# Side-chain requirements of a minibinder against an RNase H type-1 domain-containing protein

The target, possibly one domain of a larger protein, has the sequence: MKYKIHWLYKTKRGLQTELTTDYMNIEDVLQFAEDFEKTGRVKELSFYDEMDAEWSLKEMKKLSKQVEEDPQEIQVYFDGGYDVQTKEAGVGICVYYKKGNTNYRIRRNAYIEGIYDNNEAEYAALLYGMNTLEELGIKYEVVTLRGDSQVVLQQLAGEWPCYDEHLNHYLDQIEQKAKQMKLKLVCEPISRKQNKEAHQLAAQALEGTTIDSHKEITE

The starting design is a 92-residue minibinder: MKKRYKVIVFDGSNEILSAEVESDDDSFEIEVDYDVTLDVTFNDDGSVTVKDSSGTEVTVPDPRRRAKNPNVYLVPLKLSPSRSLDVVITIL

Co-folded model of the target and the binder:
């Protein structure tokens, strides 16, 4: 969510005019508000979000503390690997998010029995990503979903139909979790080359290597 | 008048065909692979039937459920125990 400032500017002689900033993230907005107040030229500051709701400085400071505690800019990479000989799947996910000024990465995989084809493995991987977001308490956010299965992503976006009741069970669960968490899902098909980390995690699961890490990262 | 279709075929995550097809009928044939040819038929009830050259046949209903665009069909074909295709057909 971005915010702008309406600054009721006053001169030393008492003339007044309103200045308006661009929309910016909450951290930058508060930095500008602090700088404006240091001028001694503030008659009033008001803050507006992208929905045109008005916020006070006190409310913005409170909201900033909540935003620092909540994950933002959430990206999920997913891949499902299927072994046709064993009829088993490995699923891998990589979640990137920002909390305050710190970047984090989650890497998880799982081995799943009773999977019947590659498409089901891809759906299972995506659901595993949604479950991971739920465990983190992710709510009221935009989530970018990235995978190399255009079929799965287009079906989730509602652009392509799915009539397989087994696969629809996965789609229904993913949609229900997104609705419960109040998430906006943005589906981005990517190349396999761009999905290497999730692919490797899925392959490691099939080889019997379990990964579950949650680390602060440096971009 | 010729009707126009877009056909995209996926083998797992791999797009192996993307083509536009014109036909005077409610049917057309398209070669996907060396030994895989698909016969596509649009039925009167809004369903579509796809047959491959090996005799596998799948019919999917009108795409109104789970799709914003009623002109897109997705037809899963299991060619063998180890190979399945997803055939995406768009009426243009």
């Amino acid at each position: 969510m971005k915010y702008k400032i309406h600054w009721l500017y006053k001169t030393k002689r008492g003339l007044q005019t309103e200045l308006t900033t661009d929309y910016m993230n909450i951290e930058d907005v508060l930095q500008f508000a602090e700088d404006f107040e240091k001028t001694g030229r503030v008659k009033e500051l008001s803050f507006y979000d992208e929905m045109d709701a008005e916020w006070s400085l006190k409310e913005m400071k409170k909201l900033s503390k909540q935003v620092e505690e909540d994950p933002q800019e959430i990206q999920v990479y997913f891949d499902g690997g299927y072994d046709v000989q064993t009829k088993e799947a490995g699923v891998g996910i990589c979640v990137y998010y920002k909390k305050g000024n710190t970047n984090y990465r989650i890497r998880r995989n799982a081995y799943i029995e009773g999977i019947y084809d590659n498409n089901e493995a891809e759906y299972a991987a995506l659901l595993y990503g949604m479950n991971t977001l739920e465990e983190l308490g992710i709510k009221y956010e935009v989530v970018t979903l990235r995978g190399d299965s255009q079929v799965v992503l287009q079906q989730l976006a509602g652009e392509w139909p799915c009539y397989d009741e087994h696969l629809n069970h996965y789609l229904d669960q993913i949609e229900q979790k997104a609705k419960q968490m109040k998430l906006k899902l943005v589906c981005e098909p990517i190349s396999r080359k761009q999905n290497k980390e999730a692919h490797q995690l899925a392959a490691q699961a099939l080889e019997g290597t379990t990964i579950d890490s949650h680390k602060e990262i440096t971009e | 008048m010729k009707k126009r279709y877009k056909v995209i075929v996926f083998d797992g995550s791999n797009e192996i065909l993307s083509a536009e097809v014109e036909s005077d009928d409610d049917s057309f044939e398209i070669e996907v692979d060396y030994d895989v040819t698909l016969d596509v038929t649009f039925n009167d009830d809004g369903s579509v039937t796809v047959k491959d050259s090996s005799g596998t046949e799948v019919t999917v209903p009108d795409p109104r459920r789970r799709a914003k665009n009623p002109n897109v069909y997705l037809v899963p074909l299991k060619l063998s125990p180890s190979r399945s295709l997803d055939v995406v057909i768009t009426i243009l």

The site centres on a target loop containing Glu159, Trp160, Pro161 and Tyr163. Binder strands present Phe10, Val72, Leu74 and Val88 to Trp160, while a binder loop runs past Tyr163 and reaches the helical target residues Asn168, Asp172 and Glu175.

All structures and effects on binding described here are computed, so they are plausible estimates rather than measurements. Each mutant is compared with the parent sequence, meaning the best design so far, which changes only when a mutant improves on it. Replacements are always in the binder.

## 1. p.Val72Ala

Val72, on a binder strand, packs against the target's Trp160 and Pro161. Its replacement is predicted to be neutral. Alanine only grazes these residues, and Ser13 and Lys68 each lose a contact, but the remaining hydrophobic side chains may suffice to hold the target loop.

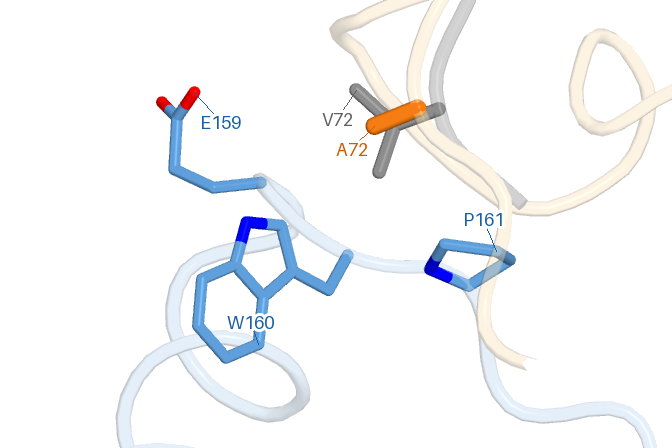
The p.Val72Ala replacement beside Glu159, Trp160 and Pro161, with the old side chain gray, the new one orange and target residues blue. Only one of the repeated predictions is pictured each time, with dashes for its possible hydrogen bonds; the description keeps to bonds found in a majority of the models.

## 2. p.Val72Leu and p.Pro81Gly

Val72 rests on target Trp160 and Pro161, and the loop residue Pro81 brushes target Val84. Replacing both is predicted to be strongly deleterious. No reliable binding pose emerges. Leucine may crowd the site or glycine may loosen its loop, but the effects cannot be separated.

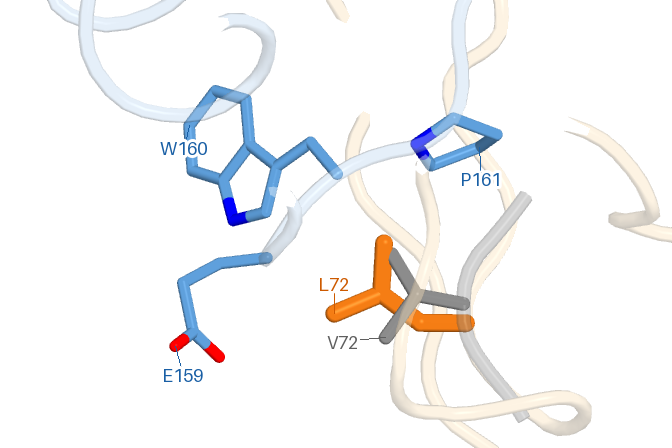
The p.Val72Leu replacement with target Glu159, Trp160 and Pro161.

## 3. p.Arg65Pro

Arg65, in the binder loop, makes marginal contact with target Pro161. Proline here is predicted to be neutral. It has no consistent contact with the target, which suggests that the arginine contributes little.

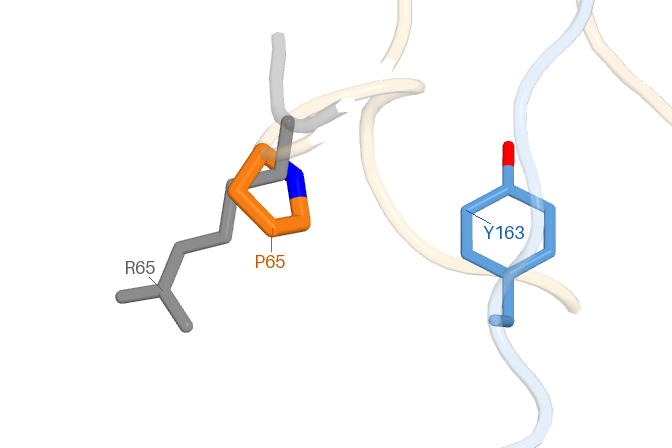
The p.Arg65Pro replacement near target Tyr163.

## 4. p.Ser13Asn

The loop residue Ser13 lies against target Asp148. This replacement is predicted to be beneficial, and the mutant becomes the parent sequence. Asn13 hydrogen-bonds to target Asn118, Glu122 and Asp148 and packs against Asp148 and Ser149. Its longer amide, both donor and acceptor, probably reaches partners that serine cannot.

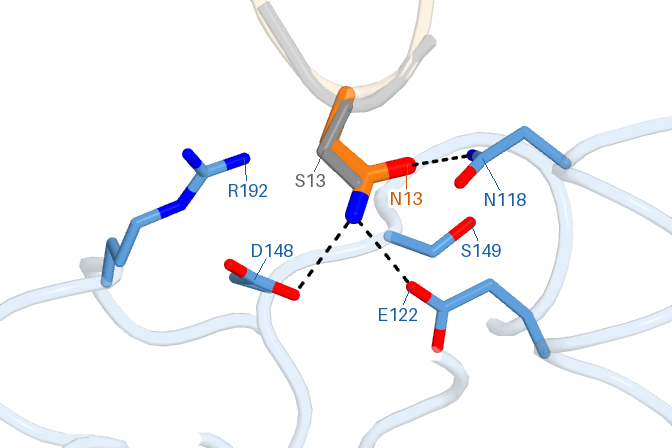
The p.Ser13Asn replacement among target Asn118, Glu122, Asp148, Ser149 and Arg192.

## 5. p.Asn13Phe

Asn13 forms hydrogen bonds with target Asn118, Glu122 and Asp148. An aromatic ring in its place is predicted to be strongly deleterious. Phe13 packs against Glu122 and Ser149 but makes none of those bonds, probably covering acidic groups without satisfying them.

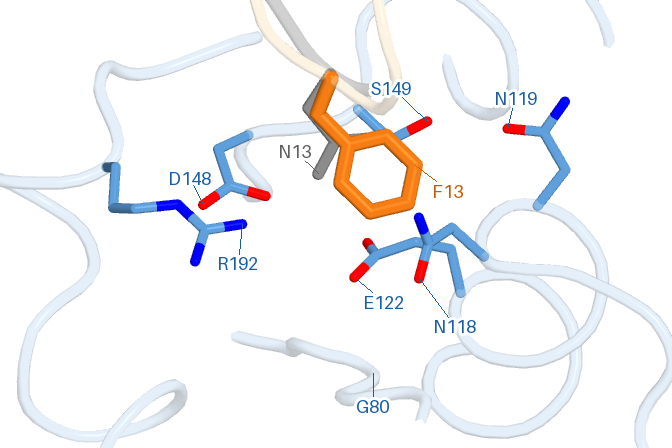
The p.Asn13Phe replacement with target residues including Asn118, Glu122, Asp148 and Ser149.

## 6. p.Leu74Glu

Leu74 shares a strand with Val72 and likewise contacts target Trp160 and Pro161. The change is predicted to be strongly deleterious. Glu74 retains only the Pro161 contact, and a carboxylate is presumably costly to bury against this nonpolar surface.

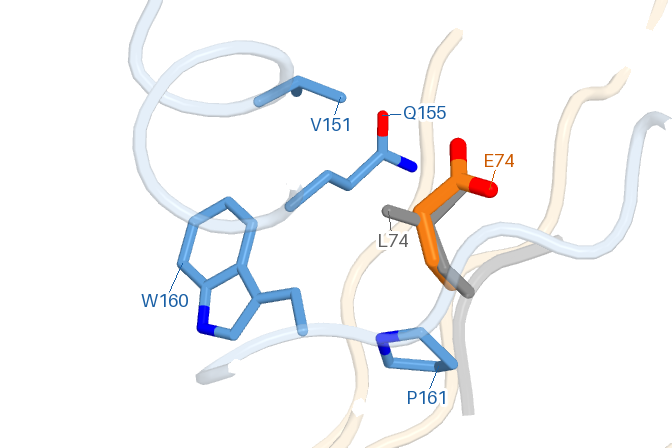
The p.Leu74Glu replacement with target Val151, Gln155, Trp160 and Pro161.

## 7. p.Arg64Pro and p.Arg65Pro

In the binder loop, Arg64 skims target Tyr163, and Arg65 skims Pro161, Cys162 and Asn168. The pair of replacements is predicted to be beneficial, and both are carried forward. Pro64 packs against Pro161 and Tyr163, while Pro65 makes no lasting contact. Better packing and a stiffer loop are plausible causes. The earlier neutral result for Pro65 hints at Pro64, but that replacement is never tested alone.

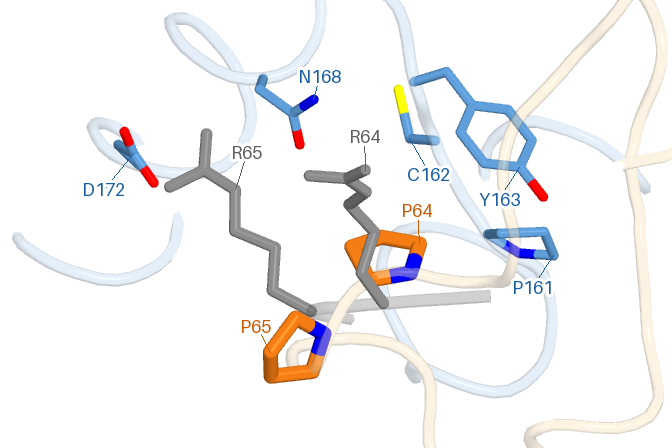
The p.Arg64Pro and p.Arg65Pro replacements with target Pro161, Cys162, Tyr163, Asn168 and Asp172.

## 8. p.Arg66Ala and p.Leu74Gly

Arg66, in the loop, forms salt bridges with target Asp172 and Glu175, hydrogen-bonds to Asn168 and touches Leu171; Leu74 covers Trp160 and Pro161. This mutant is predicted to be strongly deleterious. Ala66 disengages, Gly74 scarcely reaches the target, and the binder loop trades contacts at Pro161 and Gly158 for new ones at Glu159. The loss of charge pairing, of hydrophobic packing or of both could be responsible.

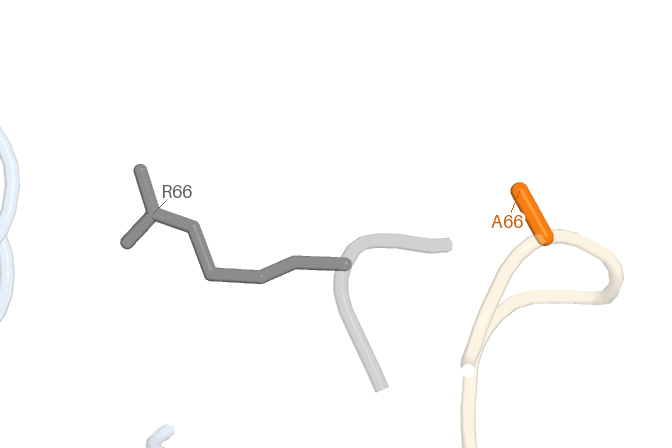
The p.Arg66Ala replacement, with the old binder superposed on the new pose and no target residue near enough to draw.

## 9. p.Asn14Asp

Asn14, on the strand following Asn13, has no persistent target contact. Adding a negative charge is predicted to be neutral. Asp14 also stays clear of the target, which probably explains the tolerance.

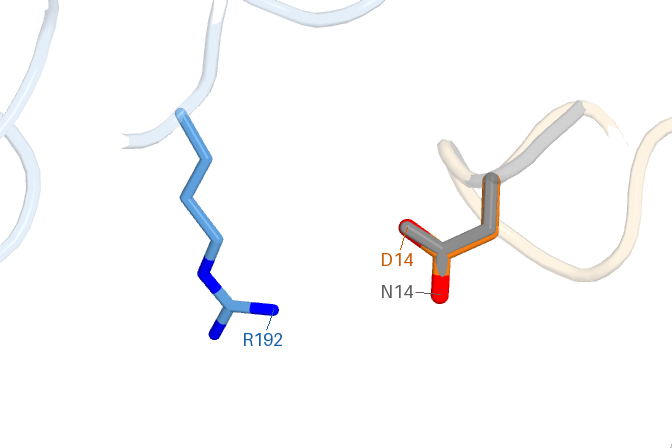
The p.Asn14Asp replacement near target Arg192.

## 10. p.Lys68Arg

The loop residue Lys68 hydrogen-bonds to the backbones of target Ala157 and Gly158 and forms a salt bridge with Glu159. The exchange is predicted to be neutral. Arginine preserves these interactions, and binder Ile8 gains contact with Trp160. Either long, positive side chain appears to serve.

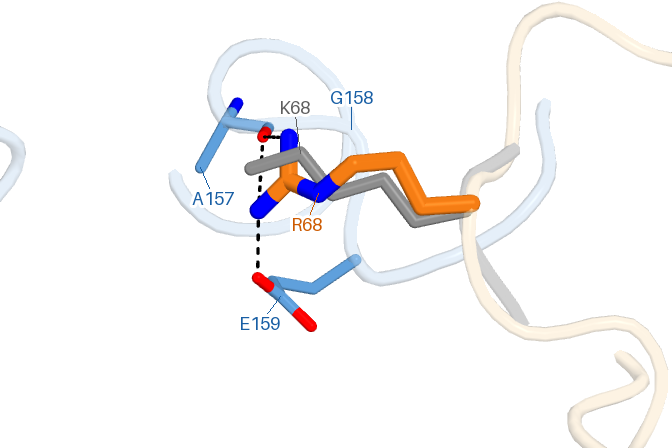
The p.Lys68Arg replacement with target Ala157, Gly158 and Glu159.

## 11. p.Asn69Gln

Asn69, next along the loop, lightly touches target Glu159. Lengthening it is predicted to be neutral. Gln69 packs against and hydrogen-bonds to Glu159, but the Lys68 salt bridge disappears, so one interaction may simply displace another.

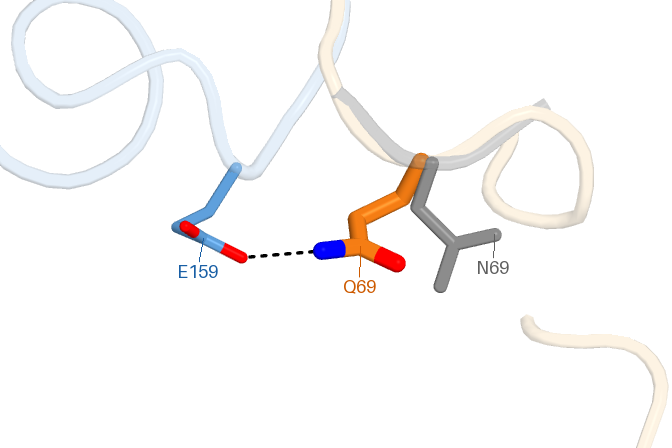
The p.Asn69Gln replacement beside target Glu159.

## 12. p.Asp62Ala

Asp62, in the same loop, only grazes target Tyr163. Alanine is predicted to be deleterious. Its own contact is similar, but Pro64 loses its packing on Pro161 and Tyr163, and Arg66 loses its hydrogen bond to Asn168. Aspartate may therefore act indirectly, by supporting the loop's shape.

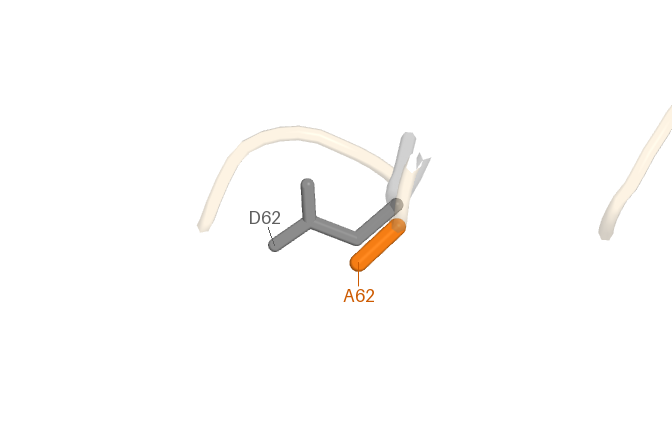
The p.Asp62Ala replacement, with no target residue within drawing range.

## 13. p.Pro61Asp

Pro61, at the start of the loop, packs against target Tyr163 and bonds to it through the backbone. The replacement is predicted to be beneficial and enters the parent sequence. Asp61 keeps the hydrogen bond, and Pro65 takes over the Tyr163 packing from positions 61 and 64. Pro65 also gains a backbone hydrogen bond with target Cys162, and Ala67 reaches Trp160. Removing the proline's constraint may let the loop seat better.

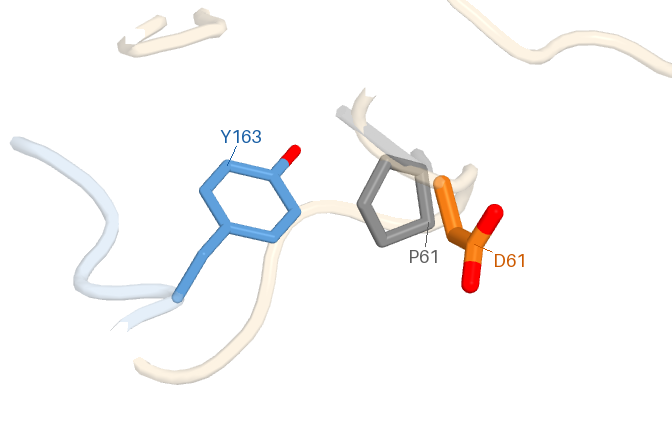
The p.Pro61Asp replacement beside target Tyr163.

## 14. p.Pro65His

Pro65 now lies against target Tyr163 and pairs its backbone with that of Cys162. Histidine is predicted to be strongly deleterious. It only brushes Cys162 and Asn168, and Asp61 loses its bond to Tyr163, although Pro64 regains contact there. The loop's present arrangement seems to depend on Pro65 in a way the starting one did not.

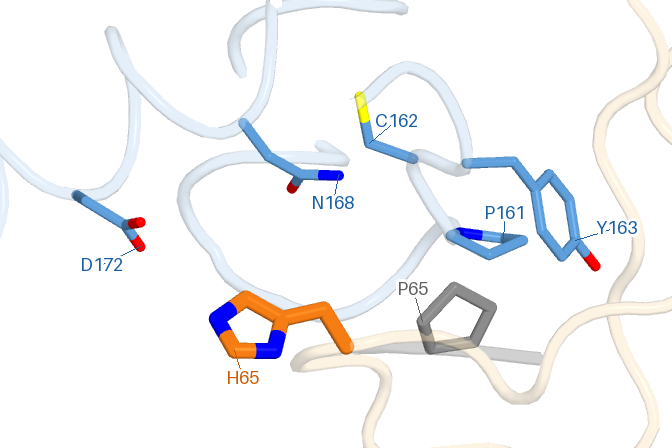
The p.Pro65His replacement with target Pro161, Cys162, Tyr163, Asn168 and Asp172.

## 15. p.Val72Trp

Val72 still contacts target Trp160 and Pro161. The larger side chain is predicted to be deleterious. Trp72 packs only on Trp160, while Pro65 loses Cys162 and Tyr163, and Ala67 loses Trp160. Since alanine is tolerated here, excess bulk probably displaces the neighbouring binder loop.

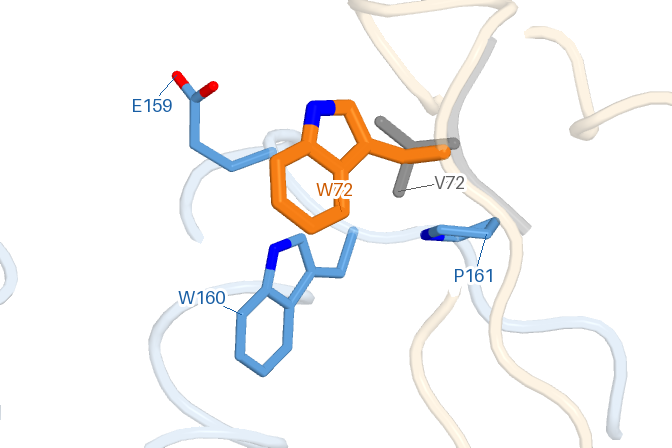
The p.Val72Trp replacement with target Glu159, Trp160 and Pro161.

## 16. p.Pro65Tyr

Pro65, which engages target Cys162 and Tyr163, is exchanged for tyrosine. This mutant is predicted to be deleterious, though less so than the histidine mutant. Tyr65 gives up both contacts and Ala67 leaves Trp160. A new hydrogen bond from Tyr65 to target Asp172, with Pro64 packing on Cys162 and Tyr163, may partly compensate.

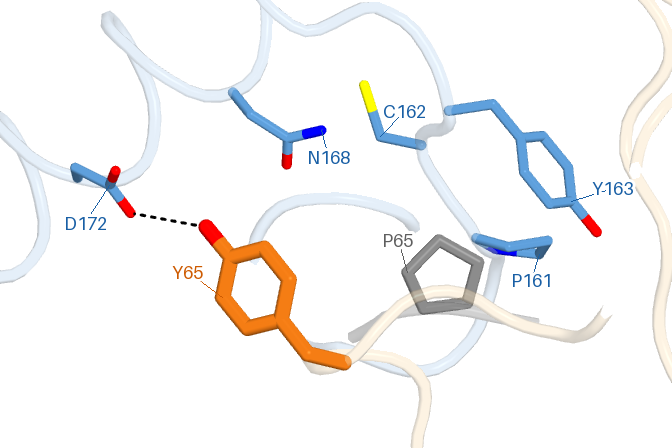
The p.Pro65Tyr replacement with target Pro161, Cys162, Tyr163, Asn168 and Asp172.

## 17. p.Lys68Arg

Lys68, which binds target Ala157, Gly158 and Glu159, is replaced again, now in the parent sequence containing Asp61. The change is predicted to be neutral. Arginine reproduces the contacts, consistent with charge and reach mattering more than the particular basic group.

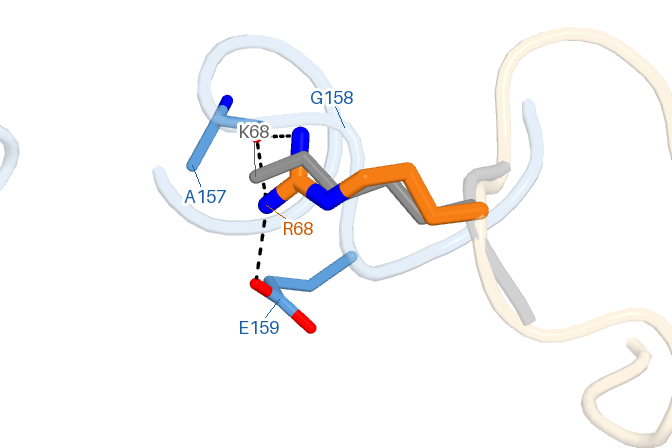
The p.Lys68Arg replacement alongside target Ala157, Gly158 and Glu159.

## 18. p.Ala67Gln

Ala67 sits in the binder loop against target Trp160 and Pro161. Glutamine is predicted to be deleterious. It keeps that packing and adds a hydrogen bond to the Glu159 backbone, but Pro65 loses Cys162 and Tyr163 as Pro64 meets the latter. The longer side chain probably shifts the loop, at a cost the new bond does not repay.

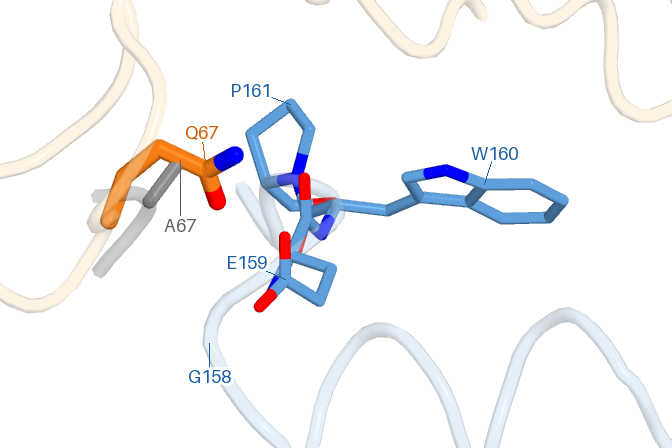
The p.Ala67Gln replacement with target Gly158, Glu159, Trp160 and Pro161.

## The final design and the requirements of the site

The best design is mutant 13, which combines p.Ser13Asn, p.Pro61Asp, p.Arg64Pro and p.Arg65Pro. It has a confidently modelled interface and is predicted to be a large improvement on the starting design.

Its sequence is: MKKRYKVIVFDGNNEILSAEVESDDDSFEIEVDYDVTLDVTFNDDGSVTVKDSSGTEVTVDDPPPRAKNPNVYLVPLKLSPSRSLDVVITIL

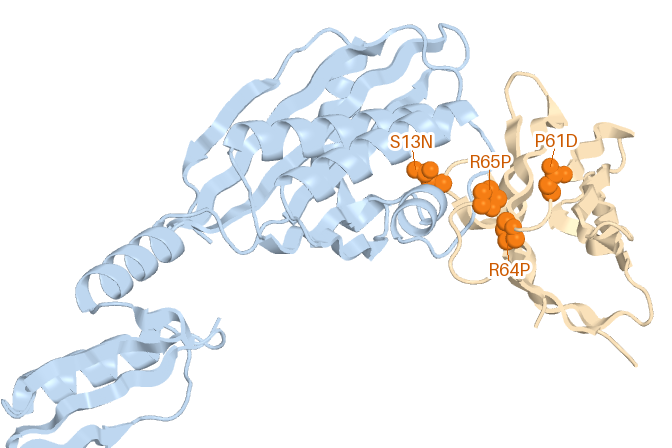
The final complex, with the target pale blue, the binder pale orange and side chains that differ from the start shown as orange spheres.

The predictions favor a hydrophobic binder surface over target Trp160 and Pro161, with leucine at position 74 and compact side chains at 67 and 72. Phe10 and Val88 complete this surface, and Asp86 bonds to target Asn119, although these three are untested. At position 13, an amide able to bond with target Asn118, Glu122 and Asp148 is preferred.

Along target Cys162 and Tyr163, the favored binder loop has aspartates at 61 and 62 and prolines at 64 and 65. Lysine or arginine at 68 complements target Glu159. Arg66 pairs with target Asp172 and Glu175, though its contribution is not isolated.

The predictions argue against an acid at 74, phenylalanine at 13, alanine at 62, histidine or tyrosine at 65, and added bulk at 67 or 72. An extra hydrogen bond is not expected to help when it displaces an existing interaction or unseats this loop.